Scientist: How does a small protein hold on to a mostly helical surface where greasy side chains lie among charged ones? That is the problem at this site on a probable glycine cleavage system H protein from Archaea.

The target sequence is MMIDAIEVASGKFIIKIPRGLLYSQHDTWVREASPAVIGITDYFQLLLGDILYVNLPEEGCEINTAEEIGELESVKAVMGIYSPISGRVVEVNSRIKDEPELLNQNPYGEGWLLKVEPRNFEADTANLMNAEEYAKLVEFKIREEQKRIEKQKSIKK

The starting minibinder is MKNILPVLSENGVILWIWRGQIKGKEEAIAVEVELDEETKKLSEEERIARVRPLVEKIVEELENQ

Structure prediction before any mutation:
Amino acid sequence: MMIDAIEVASGKFIIKIPRGLLYSQHDTWVREASPAVIGITDYFQLLLGDILYVNLPEEGCEINTAEEIGELESVKAVMGIYSPISGRVVEVNSRIKDEPELLNQNPYGEGWLLKVEPRNFEADTANLMNAEEYAKLVEFKIREEQKRIEKQKSIKK
Amino acid sequence: MKNILPVLSENGVILWIWRGQIKGKEEAIAVEVELDEETKKLSEEERIARVRPLVEKIVEELENQ
Repeated sequence: MMIDAIEVASGKFIIKIPRGLLYSQHDTWVREASPAVIGITDYFQLLLGDILYVNLPEEGCEINTAEEIGELESVKAVMGIYSPISGRVVEVNSRIKDEPELLNQNPYGEGWLLKVEPRNFEADTANLMNAEEYAKLVEFKIREEQKRIEKQKSIKK
Repeated sequence: MKNILPVLSENGVILWIWRGQIKGKEEAIAVEVELDEETKKLSEEERIARVRPLVEKIVEELENQ
């Protein structure tokens, strides 16, 4: 089965960015639905590596954009989760706490994080990116990281 | 026309993504600006403010091609 997605290469890895979602600069996605669905991107899970632990807000909590609402932990790092929209959490993915690898394996499907009743979906999504725009951000992040690595190699001679 | 976001790197580059209309079609427009040493010393807000007019001019030229 083929997913309608943009593909961005990072070395030997292929990063998938499905069309039809909206993306934040913090590498989270939102699917417009009732309620809205939120998760992390394929790029986010690639940065983190194998995810071991997930900390998420509880059902009923109010969340706001630009605030860290949870975190993901791998052997490599602990990274904060930032919601693309503000609203009330109406469901938390009950599988993620026991099966954090779903975030690596299927970040756009079974690896969803939260379902949210938006406070103002149109206002919050006005500055979010579509897939084509997010792909340009991902490409930029990859290039800037490669420049940083090359600079470190030249200094360490 | 609508800008989406400015993103700053540790290497002194600003990426600015705009949602524009090129030949009647909505397109993602990405502009990268390398900052000079003087501008790199400014706050994030000041760096963005200095670069914004340059990016806006570039986007306008692209939309009017």

Colleague: It lays three strands across the site, facing the target's hydrophobic Met129, Leu137 and Phe140 and its charged Glu133, Lys136, Arg143 and Glu144. Residues numbered above 100 are always the target's. The structures and binding effects here are a model's computed guesses, presumably reasonable, but none is measured.

Scientist: Each step alters the best design so far, the parent. Would you expect N3R/V13E/L15Y/R19V to loosen the binder's hold?

Colleague: Yes, the predicted hold is far looser, with no reliable placement on the target. In the parent, the binder's Val13 rests on Phe140 and Glu144, Leu15 on Leu137 and Phe140, and Arg19 pairs with Glu133, while Asn3 only grazes Asn127. Putting an acid beside Glu144 and removing a salt bridge could both hurt, but the swaps can't be judged separately.

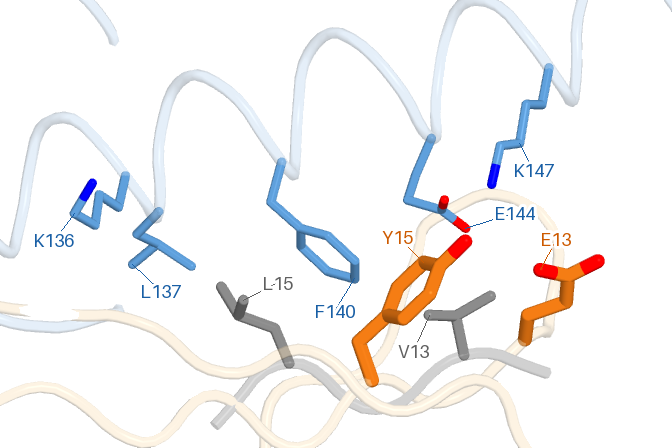
L15Y and V13E laid onto the parent's pose near target Leu137, Phe140 and Glu144, with old side chains gray, new ones orange and target residues blue. The close-ups each come from a single predicted structure, whose polar contacts are dashed; the text follows the consensus of the predictions, so the two can differ.

Scientist: True or false: P6L/S9F/N11H/E32K would outperform the parent.

Colleague: False, it is predicted to do far worse, and its position is uncertain. The binder's Ser9 and Asn11 normally hydrogen-bond to Glu144, and Glu32 forms a salt bridge with Arg143. Phenylalanine cannot replace serine's hydroxyl, and lysine would face a like charge, so several causes are plausible.

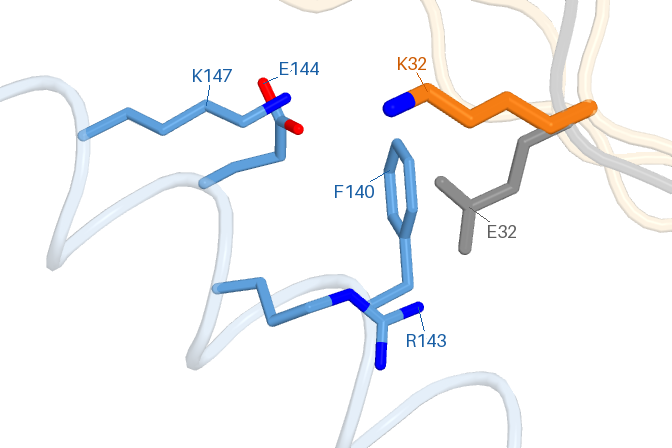
E32K near target Phe140, Arg143, Glu144 and Lys147.

Scientist: Does K2R/I4L/E10P/E32D gain or lose affinity?

Colleague: It loses a great deal of predicted affinity, leaving no trustworthy pose. Three swaps look conservative, yet leucine reshapes the binder's Ile4, which lies against Met129 and Glu133, and aspartate shortens Glu32's reach toward Arg143. Proline also constrains a binder loop. Any of these might contribute.

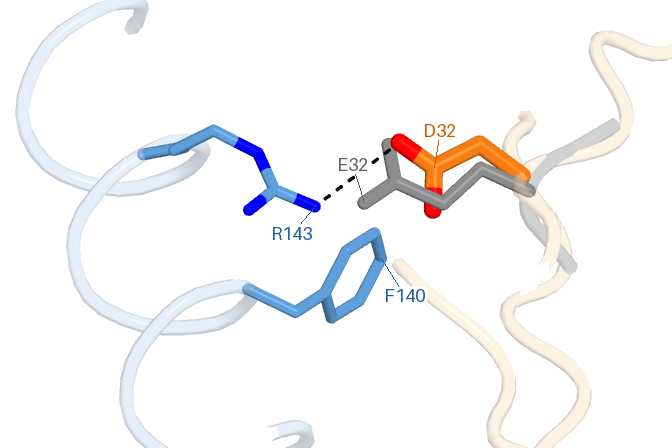
E32D beside target Phe140 and Arg143.

Scientist: Would L8E be a gain or a loss?

Colleague: A predicted gain, so this becomes the parent. Position 8, on the binder's first strand, makes no lasting target contact as either leucine or glutamate. The binder's Leu5 now packs against the target's Gln25. Perhaps the strand settles differently, but any benefit seems indirect.

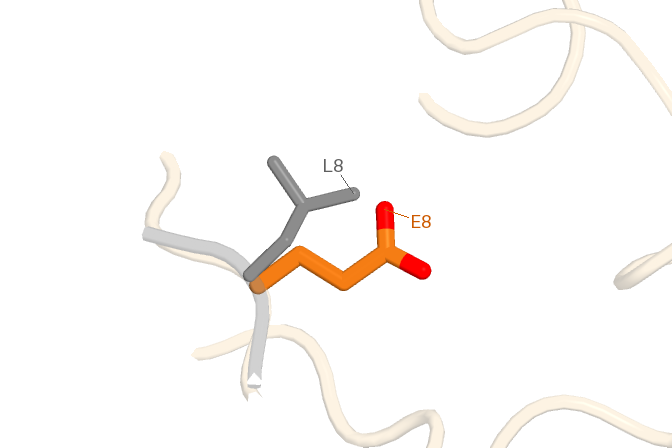
L8E, with no target residue close enough to be drawn.

Scientist: What's the effect of V7S?

Colleague: Negative, by prediction. The binder's Val7 packs against Leu137, whereas serine only brushes it. The binder's Ile17 also loses Leu137, and Leu5 loses the target's Gln25. New backbone hydrogen bonds appear elsewhere, but apparently don't compensate for a small polar residue facing a greasy patch.

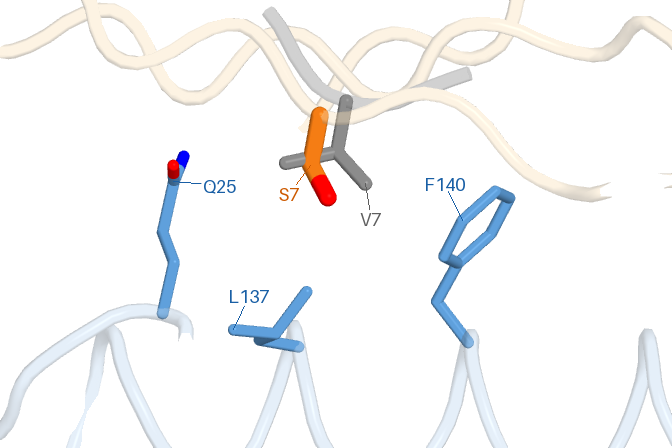
V7S among target Gln25, Leu137 and Phe140.

Scientist: Would I4S strengthen the grip?

Colleague: No, the modelled grip weakens. In this parent, the binder's Ile4 leans on Glu133, whose side chain offers carbon atoms to pack against as well as a charge. Serine keeps no steady contact, and Leu5 again leaves the target's Gln25. The strand probably needs that nonpolar bulk.

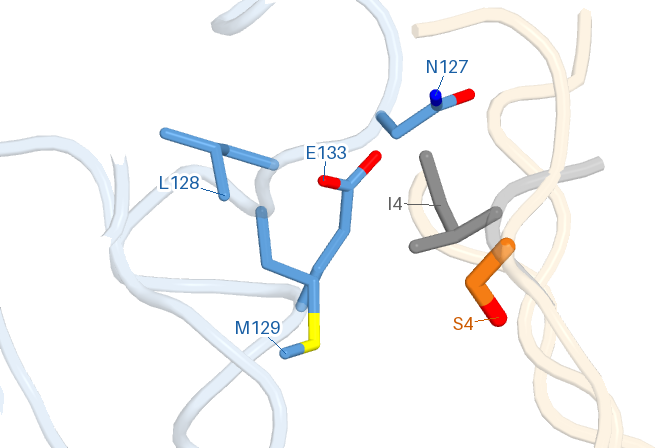
I4S near target Leu128, Met129 and Glu133.

Scientist: Should A28Y loosen the hold?

Colleague: Yes, greatly, in the prediction, and the model can't place the variant with confidence. Ala28, on the binder's third strand, nestles against Glu132, Glu133 and Lys136. A methyl group fits that close to the helix, while a tyrosine ring probably has no room.

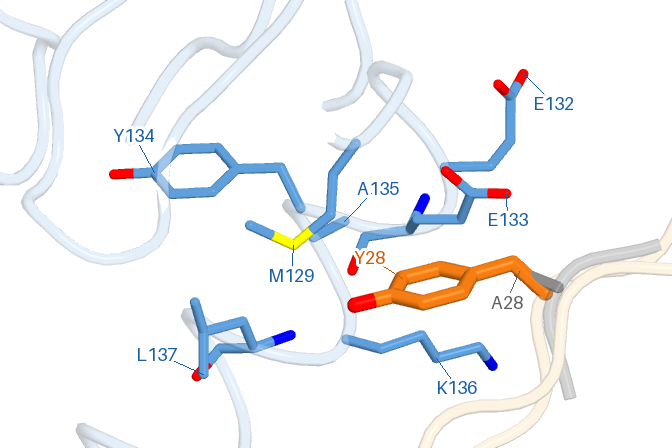
A28Y laid onto the parent's pose near target Glu132, Glu133 and Lys136.

Scientist: True or false: N11D would beat the parent.

Colleague: False, it is expected to bind less well. The binder's loop residue Asn11 hydrogen-bonds to both the side chain and backbone of Glu144. Aspartate has nearly the same shape, but lacks the amide's hydrogen donor and sets a negative charge beside Glu144, which likely explains the drop. Leu5 also loses the target's Gln25.

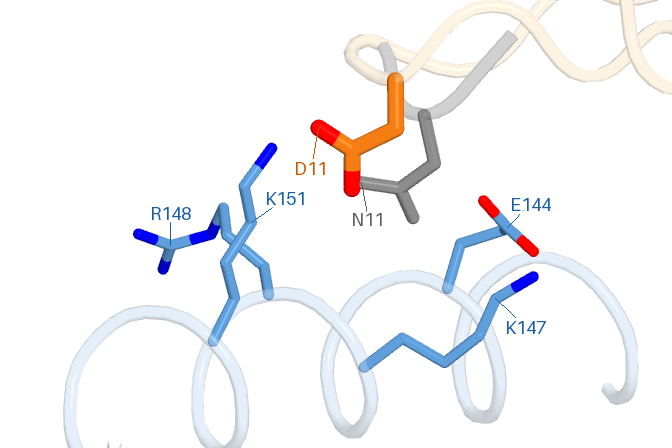
N11D near target Glu144, Lys147 and Arg148.

Scientist: Does affinity rise or fall with I4F/V13F/I17K/R19K?

Colleague: Computed affinity falls sharply, and no dependable arrangement emerges. Rings replace the binder's compact Ile4 and Val13, and a charge replaces Ile17, which lies on Glu133, Lys136 and Leu137. Lysine at 19 keeps arginine's charge but not its hydrogen-bonding geometry. Crowding or charge burial could be responsible, though no swap is isolated.

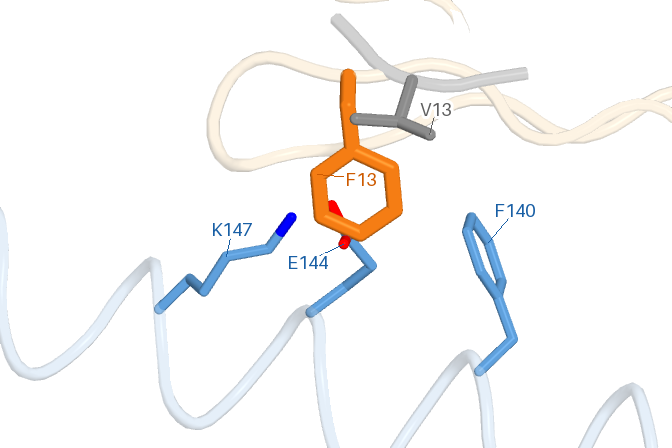
V13F laid onto the parent's pose near target Phe140, Glu144 and Lys147.

Scientist: Is E10Q a gain or a loss?

Colleague: Neither, as predicted binding stays about level and the parent is kept. The binder's Glu10 just skims Arg148, while glutamine packs against it. The binder's Glu32 also no longer sits close to the like charge of Glu144. Neither change brings a clear benefit, suggesting this loop position needn't be charged.

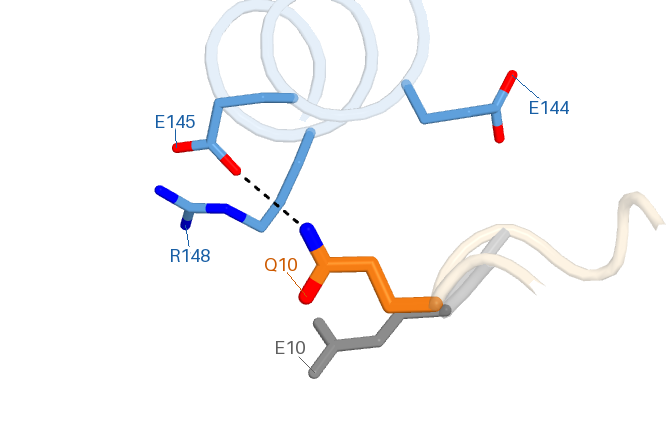
E10Q near target Glu144, Glu145 and Arg148.

Scientist: What does K2R/E10P/N11Y/Q21N do to binding?

Colleague: Negative, the model says. Tyrosine at binder position 11 lies against Lys147 and Arg148 but gives up asparagine's bonds to Glu144. Arg2 loses the bond Lys2 makes to the backbone of Ala126, Pro10 leaves Arg148, and position 21 stays out of contact. The lost hydrogen bonds may outweigh the new packing, though blame can't be assigned.

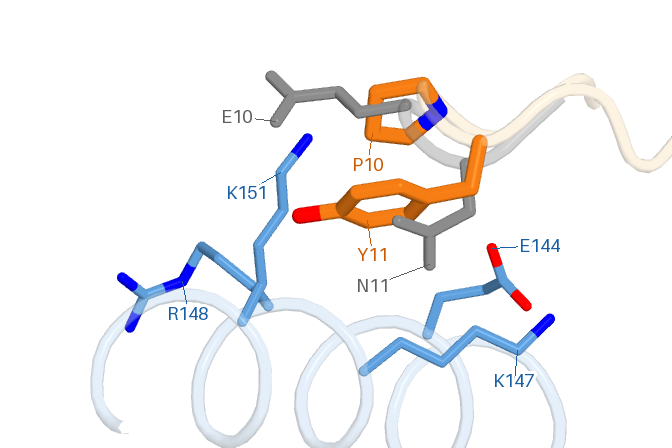
N11Y and E10P near target Glu144, Lys147 and Arg148.

Scientist: Would N3L/G12D/I17V/V51T tighten the grip?

Colleague: Yes, predicted binding is far stronger, and this is the new parent. The binder's Val17 keeps Ile17's contact with Glu133 but releases Lys136 and Leu137, and Leu5 takes over from Val7 against Leu137. Leu3 grazes Asn127 as asparagine does, and positions 12 and 51 make no steady target contact before or after. The strands may seat better, but the contacts don't explain so large a gain or single out a swap.

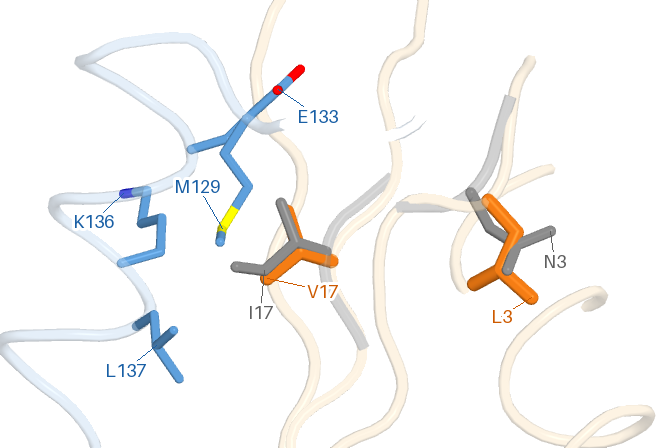
I17V and N3L with target Met129, Glu133, Lys136 and Leu137.

Scientist: Would you expect R19F to loosen that hold?

Colleague: Yes, the computed hold is much looser, with no convincing pose. Arg19, on the binder's second strand, forms a salt bridge with Glu133 and a hydrogen bond to the backbone of Leu128. Phenylalanine can do neither, which suggests those bonds anchor this end of the interface.

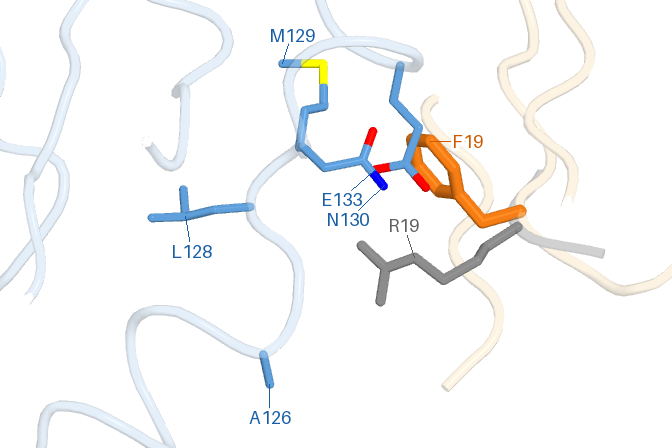
R19F laid onto the parent's pose near target Leu128, Asn130 and Glu133.

Scientist: True or false: N11Q/L15E/R19M/A30Y would outdo the parent.

Colleague: False, it is predicted to fall far short, and its placement is unreliable. The binder again loses Arg19, while glutamate replaces Leu15 against the hydrophobic Leu137 and Phe140. Tyrosine may crowd Lys136 where Ala30 fits, and glutamine lengthens the amide facing Glu144. Their separate costs are unknown.

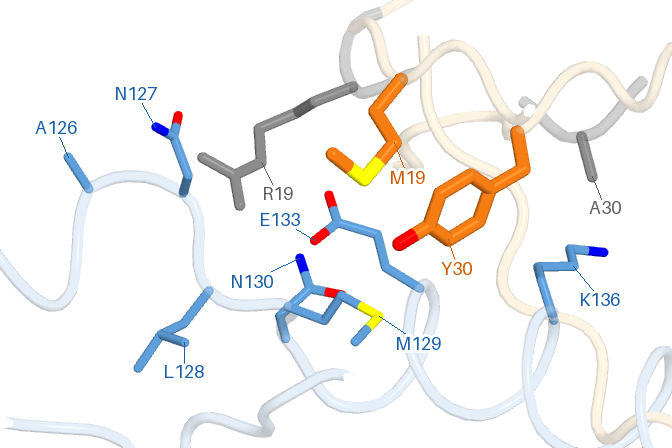
R19M and A30Y laid onto the parent's pose near target Leu128, Glu133 and Lys136.

Scientist: Does R19Y gain or lose affinity?

Colleague: It loses heavily in the prediction. The binder's Tyr19 packs against Asn130, Glu132 and Glu133, but arginine's salt bridge and backbone bond are gone. The first strand's contacts shift too, with Leu5 leaving the target's Gln25, Met129 and Leu137 while Ile4 and Val7 pick up packing. As with phenylalanine, a ring seems a poor substitute for arginine's charge and hydrogen donors.

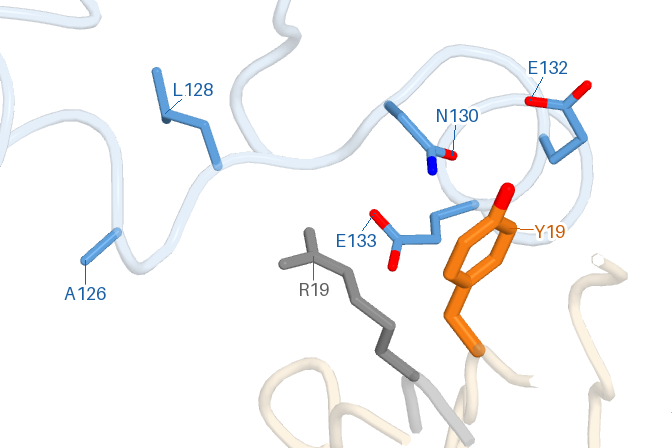
R19Y near target Leu128, Asn130, Glu132 and Glu133.

Scientist: Would A28M be a gain or a loss?

Colleague: A large predicted loss. The binder's Met28 still touches Glu132 and Lys136 but loses alanine's contact with Glu133. Val7 trades Phe140 for Leu137, and even a new salt bridge from the binder's Glu10 to Arg148 doesn't rescue it. Together with tyrosine, this suggests the space is too tight for a large side chain, even a flexible one.

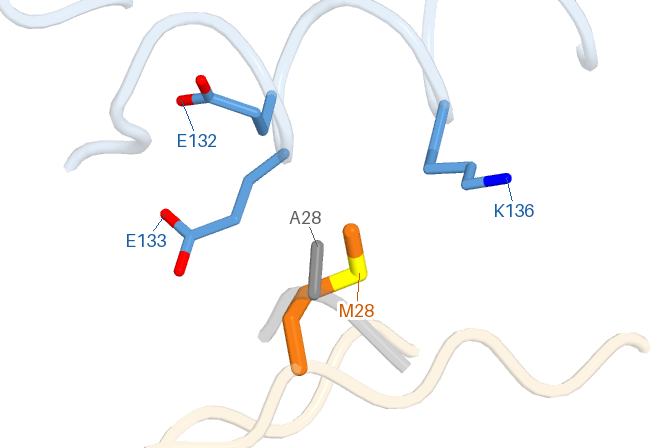
A28M against target Glu132, Glu133 and Lys136.

Scientist: Which design comes out best overall?

Colleague: The one carrying L8E plus N3L/G12D/I17V/V51T. It is predicted to bind far better than the start, with a confidently modelled interface.

Its sequence is MKLILPVESENDVILWVWRGQIKGKEEAIAVEVELDEETKKLSEEERIARTRPLVEKIVEELENQ

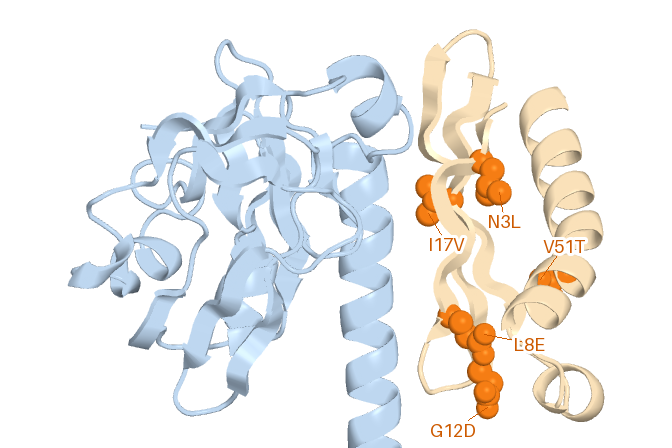
The final complex, with the target pale blue, the binder pale orange and side chains that differ from the start as orange spheres.

Scientist: So what does this target want from a binder?

Colleague: The predictions favor a nonpolar middle with polar anchors on either side. The binder's Leu5, Val7, Val13 and Leu15 together cover Met129, Leu137 and Phe140, while Ile4 and Val17 rest on Glu133. At one end, arginine at 19 bonds to Glu133 and the Leu128 backbone. At the other, Ser9 and Asn11 hydrogen-bond to Glu144, and Glu32 pairs with Arg143. Alanines at 28 and 30 sit close against the helix at Lys136.

Single swaps argue against serine at binder positions 4 or 7, an acid at 11, an aromatic ring at 19 and bulk at 28. The preferences at 9, 13, 15, 17, 30 and 32 are less certain, since those change only in groups. Positions with little target contact are worth varying too, as the predicted gain at 8 shows.